Designing a minibinder for a Knr4/Smi1-like protein

The target is a Knr4/Smi1-like domain-containing protein from Chryseobacterium carnipullorum.

Target sequence: MKVYFLPMQTNPSRRRKINSKILKVEEYPKTGKVIHISCDRMSPISPDNMIKLWTEQHIKLSPPATIDLIKATEKIIEFQFPNDFKAFYLTLDGFADWDWTKKMFSIWPLTRIVEEYHNESNKSFIVFADYLINSHHIGFVKGQKGVFKNSGVIPELIAETFLEALFLINSDADILY

Starting binder sequence: MLEELRKKIEEALKEAYDAGELSDLKIADIARDFYKAAENDEEKAFTRGLALNSIEEYRRANQ

Structure prediction before any mutation:
């Protein structure tokens, strides 16, 4: 049996060609085509599969967030997280100790999201991940759907959902750079 | 002082090099520790800039 998601083929890539990692596109109606993949019982974008992947890479993972912590965070940052984000953080609260993937992406615990929110002048952008010590940020833009990369003045849309953004990070997608 | 910070970071990088452990990931790990320990935004920005430059130089030299 196959699992499908290949979101990278529908986005304009940067200069670099998307390599032939399992390229499966699950398109929302407005952007392109559906690509099928084969898989076992585990989807690469499932929280359990991602936790297994990161554990095998020896990434330090934070224990699950609580519903109360999520709600408190949303109140502080004046933003409601998407449902897939909240479901994910109920399984684990990002990376501990500012740890990161081999490609130097860090996924933030809620406490860091709040801390960085207070430190940022741009309150409309909610960061949940970064590349190489804040060289650029990945997050949500208040009032807009999707996940954005922000390395300058104008955030760039990179994924339609939080879980798709995590897949991009784990597949080292060119659009992240 | 930024000069003292530079010397500490460069000493850590040299120690990794002498141990045969230098890589772009190791440079980033070292920089992260200094970044987390930084006392102000100026030190954080300096540490990130030094790390980016060091990683670029490493990749250029080792491709």
């Amino acid at each position: 049996m196959k699992v499908y998601f290949l979101p990278m083929q529908t986005n304009p890539s940067r200069r670099r060609k998307i390599n032939s990692k399992i390229l499966k596109v699950e398109e929302y109606p407005k952007t392109g085509k559906v690509i099928h993949i084969s898989c076992d019982r585990m989807s690469p974008i499932s929280p359990d599969n991602m936790i297994k992947l990161w554990t095998e890479q020896h990434i330090k993972l934070s224990p699950p967030a609580t519903i109360d912590l999520i709600k408190a965070t949303e109140k502080i940052i004046e933003f409601q997280f998407p449902n897939d984000f909240k479901a994910f953080y109920l399984t684990l609260d990002g990376f501990a100790d500012w740890d990161w993937t081999k490609k130097m992406f860090s996924i933030w615990p809620l406490t860091r999201i709040v801390e960085e929110y207070h430190n940022e002048s741009n309150k409309s952008f909610i960061v949940f991940a970064d590349y190489l010590i804040n060289s650029h940020h990945i997050g949500f833009v208040k009032g807009q759907k999707g996940v954005f990369k922000n390395s300058g003045v104008i955030p760039e849309l990179i994924a339609e959902t939080f879980l798709e953004a995590l897949f991009l990070i784990n597949s080292d997608a060119d659009i992240l750079y | 002082m930024l000069e003292e910070l530079r010397k500490k970071i460069e000493e850590a990088l040299k120690e990794a090099y002498d141990a045969g452990e230098l890589s772009d990931l190791k440079i980033a790990d070292i920089a992260r520790d200094f970044y987390k320990a930084a006392e102000n935004d100026e030190e954080k920005a300096f540490t990130r800039g030094l790390a980016l430059n060091s990683i670029e130089e490493y990749r250029r030299a080792n491709q």

Nothing here was measured: every structure and outcome comes from a computer prediction.

1. Q: The starting binder, the first parent sequence, has no reliable pose on the target, so its residues have no known contacts. What does I55L do in its helix 3? A: Predicted binding is weaker. Leucine only reshapes a hydrophobic side chain, and the binder still lacks a dependable pose.

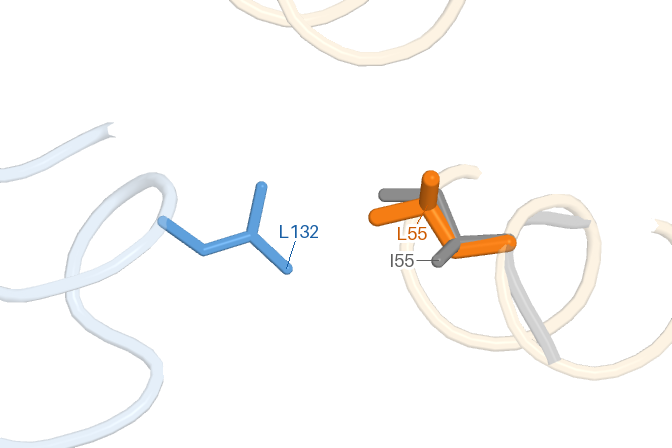
I55L near target L132, with the old side chain gray, the new one orange and target residues blue. Each close-up shows one of several predicted models, with close polar atoms joined by dashes; some don't hold up in repeat predictions, and the text doesn't count them.

2. Q: How does the binder fare with K36L/R48I, which makes two positive residues in helices 2 and 3 hydrophobic? A: It ranks lower than the parent sequence. Its placement stays uncertain, and the effects of the two replacements cannot be separated.

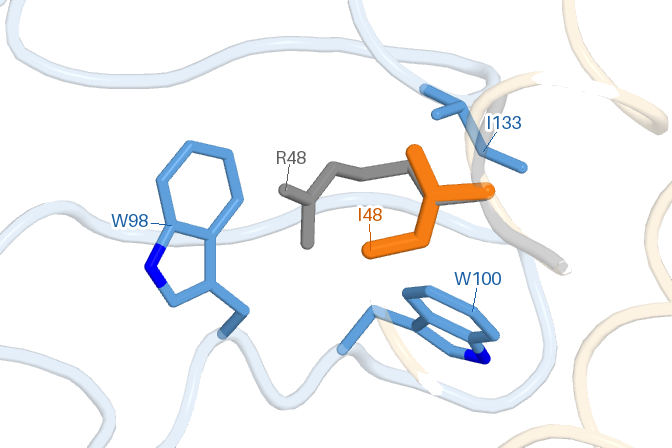
R48I with target W98, W100 and I133.

3. Q: What follows from R48V/R59F, which trades two arginines in helix 3 for a small branched side chain and an aromatic ring? A: Predicted affinity decreases, again without a settled pose. Both trials that remove R48 have lost ground, though each includes a second replacement.

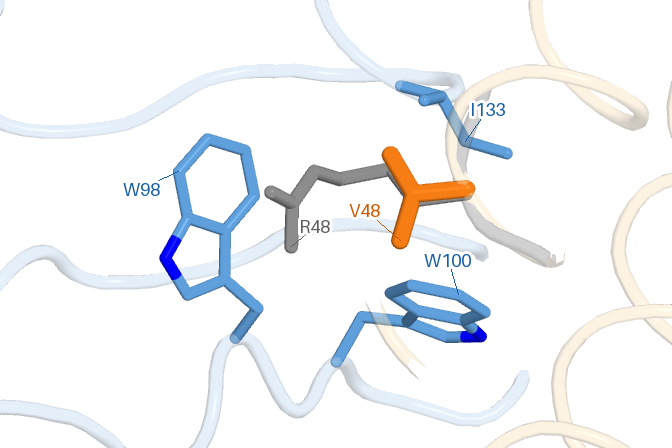
R48V with target W98, W100 and I133.

4. Q: R32H/L52Y puts a ring on each of helices 2 and 3. How does it compare? A: It comes out behind in the prediction. Rings can pack broadly against a partner, but no trustworthy interface forms here.

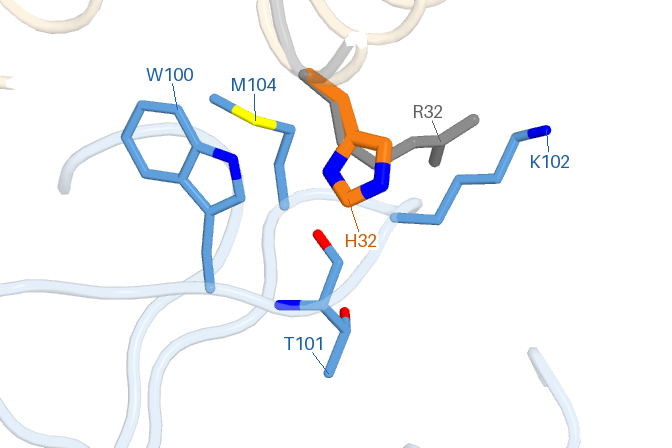
R32H with target W100, T101, K102 and M104.

5. Q: What about R32M alone, which keeps a long, flexible side chain in helix 2 but removes its charge? A: Predicted binding weakens, and the pose remains unresolved. This single replacement suggests that arginine offers something beyond length, perhaps its charge or hydrogen bonds.

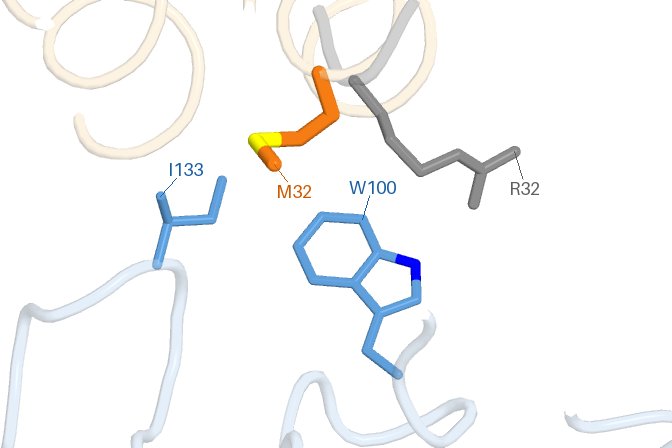
R32M with target W100 and I133.

6. Q: Within helix 2, D24E/R32P lengthens an acidic side chain and exchanges arginine for proline. What happens? A: The variant ranks lower and finds no firm placement. Proline tends to disrupt helices and every variant without R32 has fallen behind, but the part played by D24E is unknown.

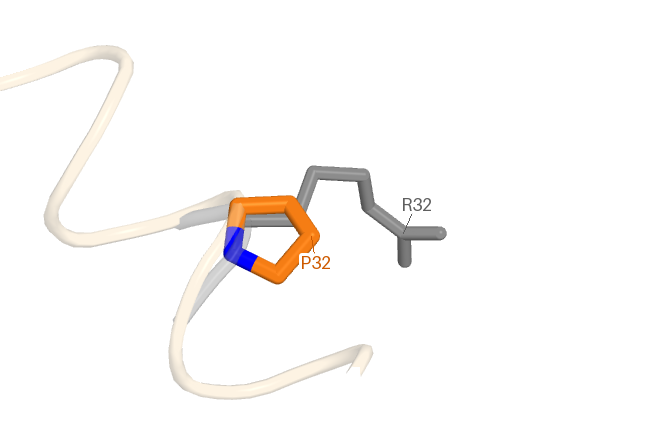
R32P, with no target residue close enough to be drawn.

7. Q: What is the effect of R59M, which removes a positive charge near the end of helix 3? A: Predicted affinity drops. With no credible pose before or after, contacts cannot explain why.

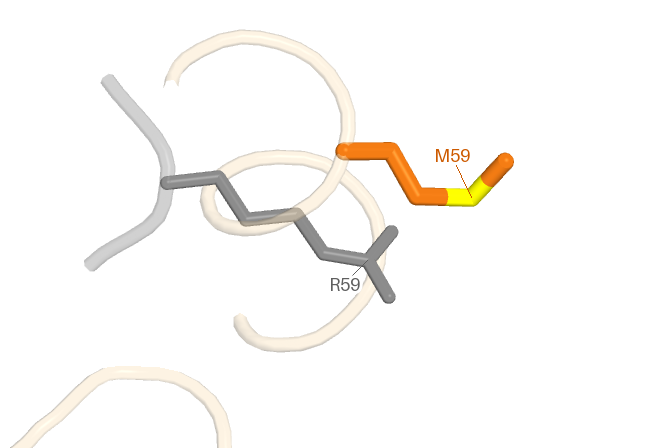
R59M, with no target residue near enough to appear.

8. Q: L25W/K36D adds a bulky ring early in helix 2 and reverses a charge farther along. Where does it rank? A: It ranks below the parent sequence. The binding arrangement is still undefined, so neither replacement can be singled out.

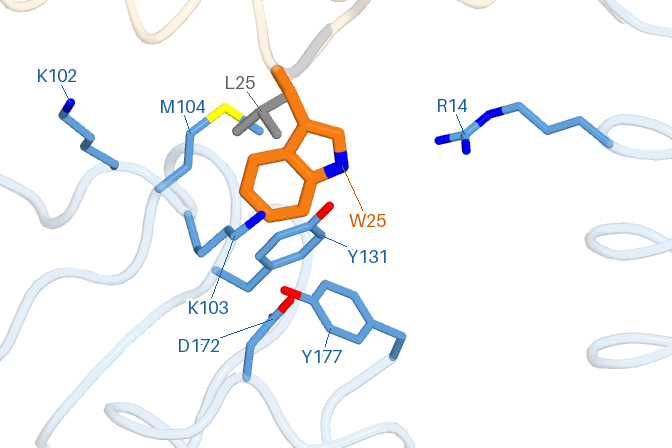
L25W among target residues including K102, K103, M104 and Y131.

9. Q: K36L/A45D exchanges a lysine in helix 2 for leucine and an alanine in helix 3 for aspartate, again at positions with no known contacts. What results? A: Predicted binding is far stronger, and this variant becomes the parent sequence. A confident pose emerges, with binder L36 resting against target W98, while binder D45 makes no lasting contact with the target. Leucine plausibly suits the tryptophan's nonpolar ring better than lysine does. Yet K36L was also present in trial 2, which ranked lower, so the gain may depend on keeping R48, adding D45, or both.

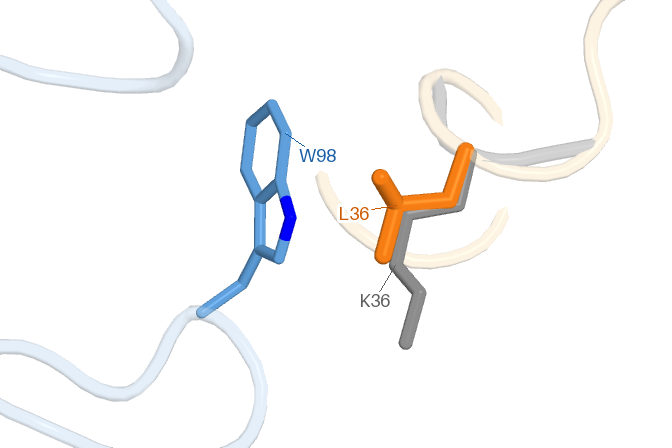
K36L beside target W98.

10. Q: Binder A51, in helix 3, has no consistent contact with the target. What does the larger side chain of A51L do? A: Predicted affinity decreases sharply, and the pose becomes unreliable. Leucine may crowd the binder's own helices or the neighboring interface, so a residue without target contacts is not necessarily free to grow.

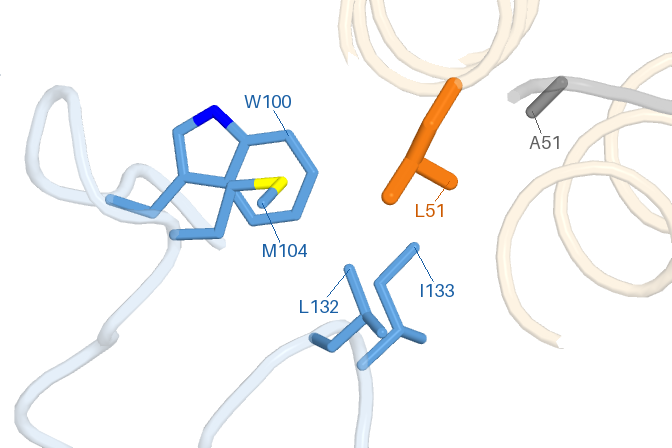
A51L with target W100, M104, L132 and I133.

11. Q: Binder G49, also in helix 3, likewise makes no regular contact. How does G49A fare? A: Predicted binding is about the same, and the parent sequence is kept. The pose moves, but A49 gains no steady partner. Alanine generally suits helices better than glycine, though no benefit shows here.

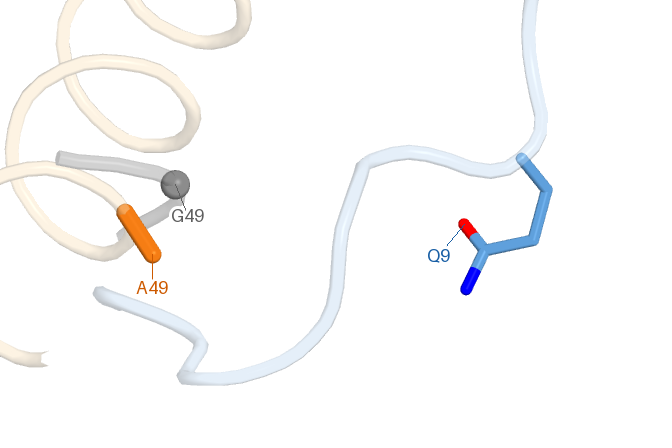
G49A near target Q9.

12. Q: Binder Y35, in helix 2, lies against target W98 and I133 and hydrogen-bonds to target N134. What comes of Y35Q? A: The variant falls far behind in the prediction and loses its defined pose. Glutamine can form hydrogen bonds, but probably cannot reproduce tyrosine's reach or its broad face against two hydrophobic residues.

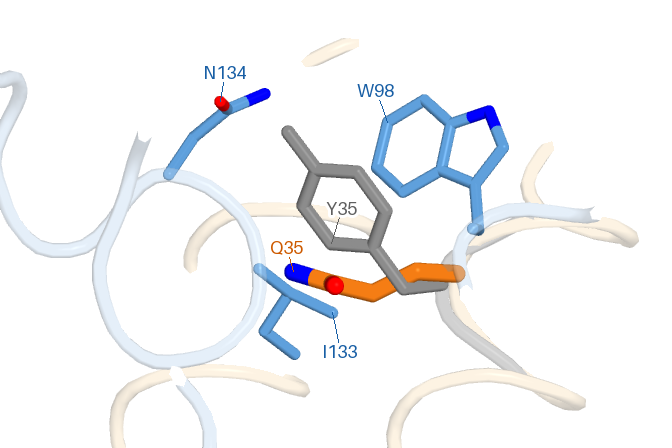
Y35Q with target W98, I133 and N134.

13. Q: Binder D24, early in helix 2, only grazes target M104. What happens with the hydrophobic replacement D24V? A: Predicted binding is much weaker. V24 does pack against M104, but the pose shifts and binder R48 stops packing against target I133. The local gain seems to come at the expense of the wider fit, and valine is also a mediocre helix former.

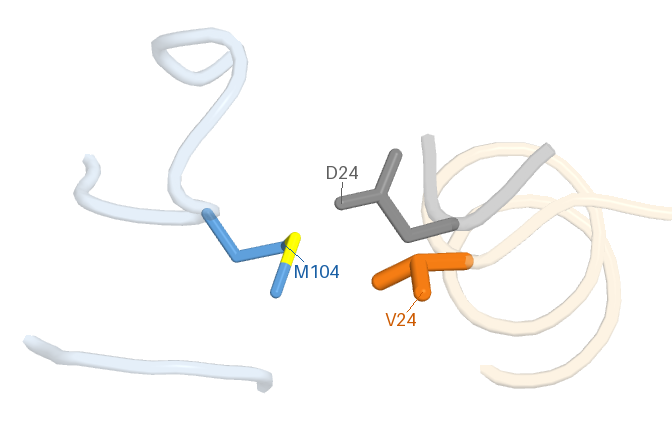
D24V beside target M104.

14. Q: In helix 2, binder D29 hydrogen-bonds to target W100, and binder L36 leans on target W98. How does D29N/L36R compare? A: It ranks far lower. Both new residues keep those contacts, but the binder moves, losing the hydrogen bond from its Y35 to target N134 and the packing of its R48 on target I133. A positive charge at 36, as in the starting binder, may be unfavorable, although D29N could equally contribute.

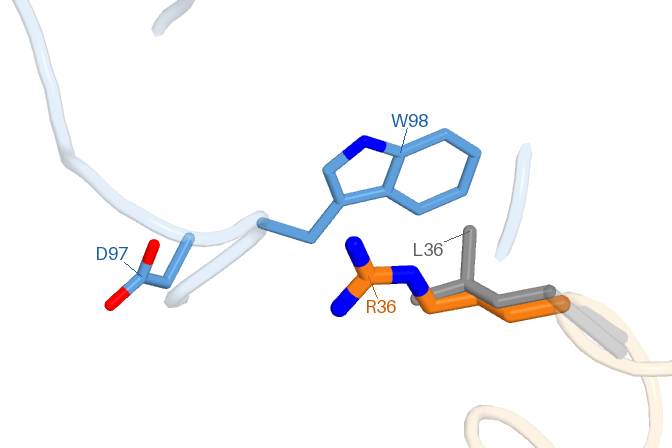
L36R with target D97 and W98.

15. Q: Binder L25 packs against target K102, and binder A31 just brushes target I133. What does L25D/A31K do to this face of helix 2? A: Predicted affinity falls steeply, and no dependable pose remains. Aspartate might seem a partner for lysine, but it gives up leucine's nonpolar surface, while K31 brings bulk and charge near an isoleucine. Either could be responsible.

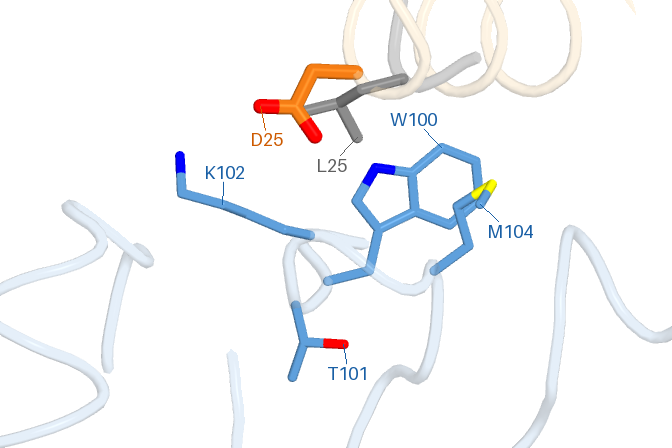
L25D with target W100, T101, K102 and M104.

16. Q: Binder D24 makes only glancing contact with target M104. What does D24E, previously paired with R32P, do alone? A: Predicted binding is stronger, and the replacement is carried forward. The pose shifts, yet E24 still only skims M104, so its contacts do not explain the gain. Glutamate keeps the charge that valine removed and favors helices more than either aspartate or valine, which may matter here.

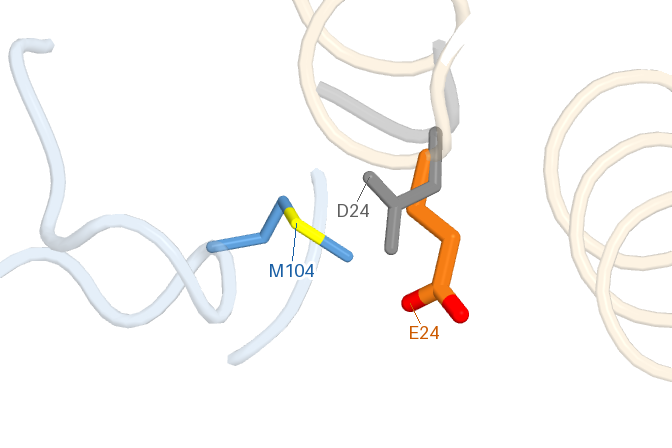
D24E beside target M104.

The best design carries D24E/K36L/A45D. It ranks far higher than the starting binder and has a confidently predicted interface.

Final binder sequence: MLEELRKKIEEALKEAYDAGELSELKIADIARDFYLAAENDEEKDFTRGLALNSIEEYRRANQ

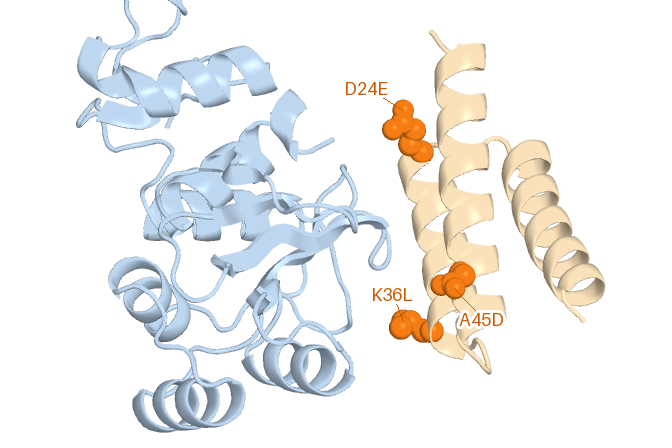
The final complex, with the target pale blue, the binder pale orange and the side chains that differ from the start as orange spheres.

The predictions favor a binder that lays two helices across the target's loop residues W98 to M104 and its neighboring stretch from L132 to S135.

In helix 2, they favor leucine at 36 against target W98, and tyrosine at 35 to cover target W98 and I133 while hydrogen-bonding to N134. Arginine suits position 32: it packs against target W98, W100 and I133, hydrogen-bonds to the W98 backbone and forms a salt bridge with D99. Nearby, the small binder A28 fits against target W100 and M104, binder D29 hydrogen-bonds to W100, and binder L25 rests on K102. Glutamate is preferred at binder position 24.

In helix 3, binder R48 hydrogen-bonds to the backbone of target I133 and packs against I133 and S135. The hydrophobic binder residues L52 and I55 cover target L132, with L52 also reaching S135. D45 stays in the design, though its own contribution was never isolated.

The predictions argue against leucine at binder position 51, valine at 24, glutamine at 35 and removing R32. Less certainly, because those replacements came in pairs, they discourage removing R48 or placing charges at 25, 31 and 36.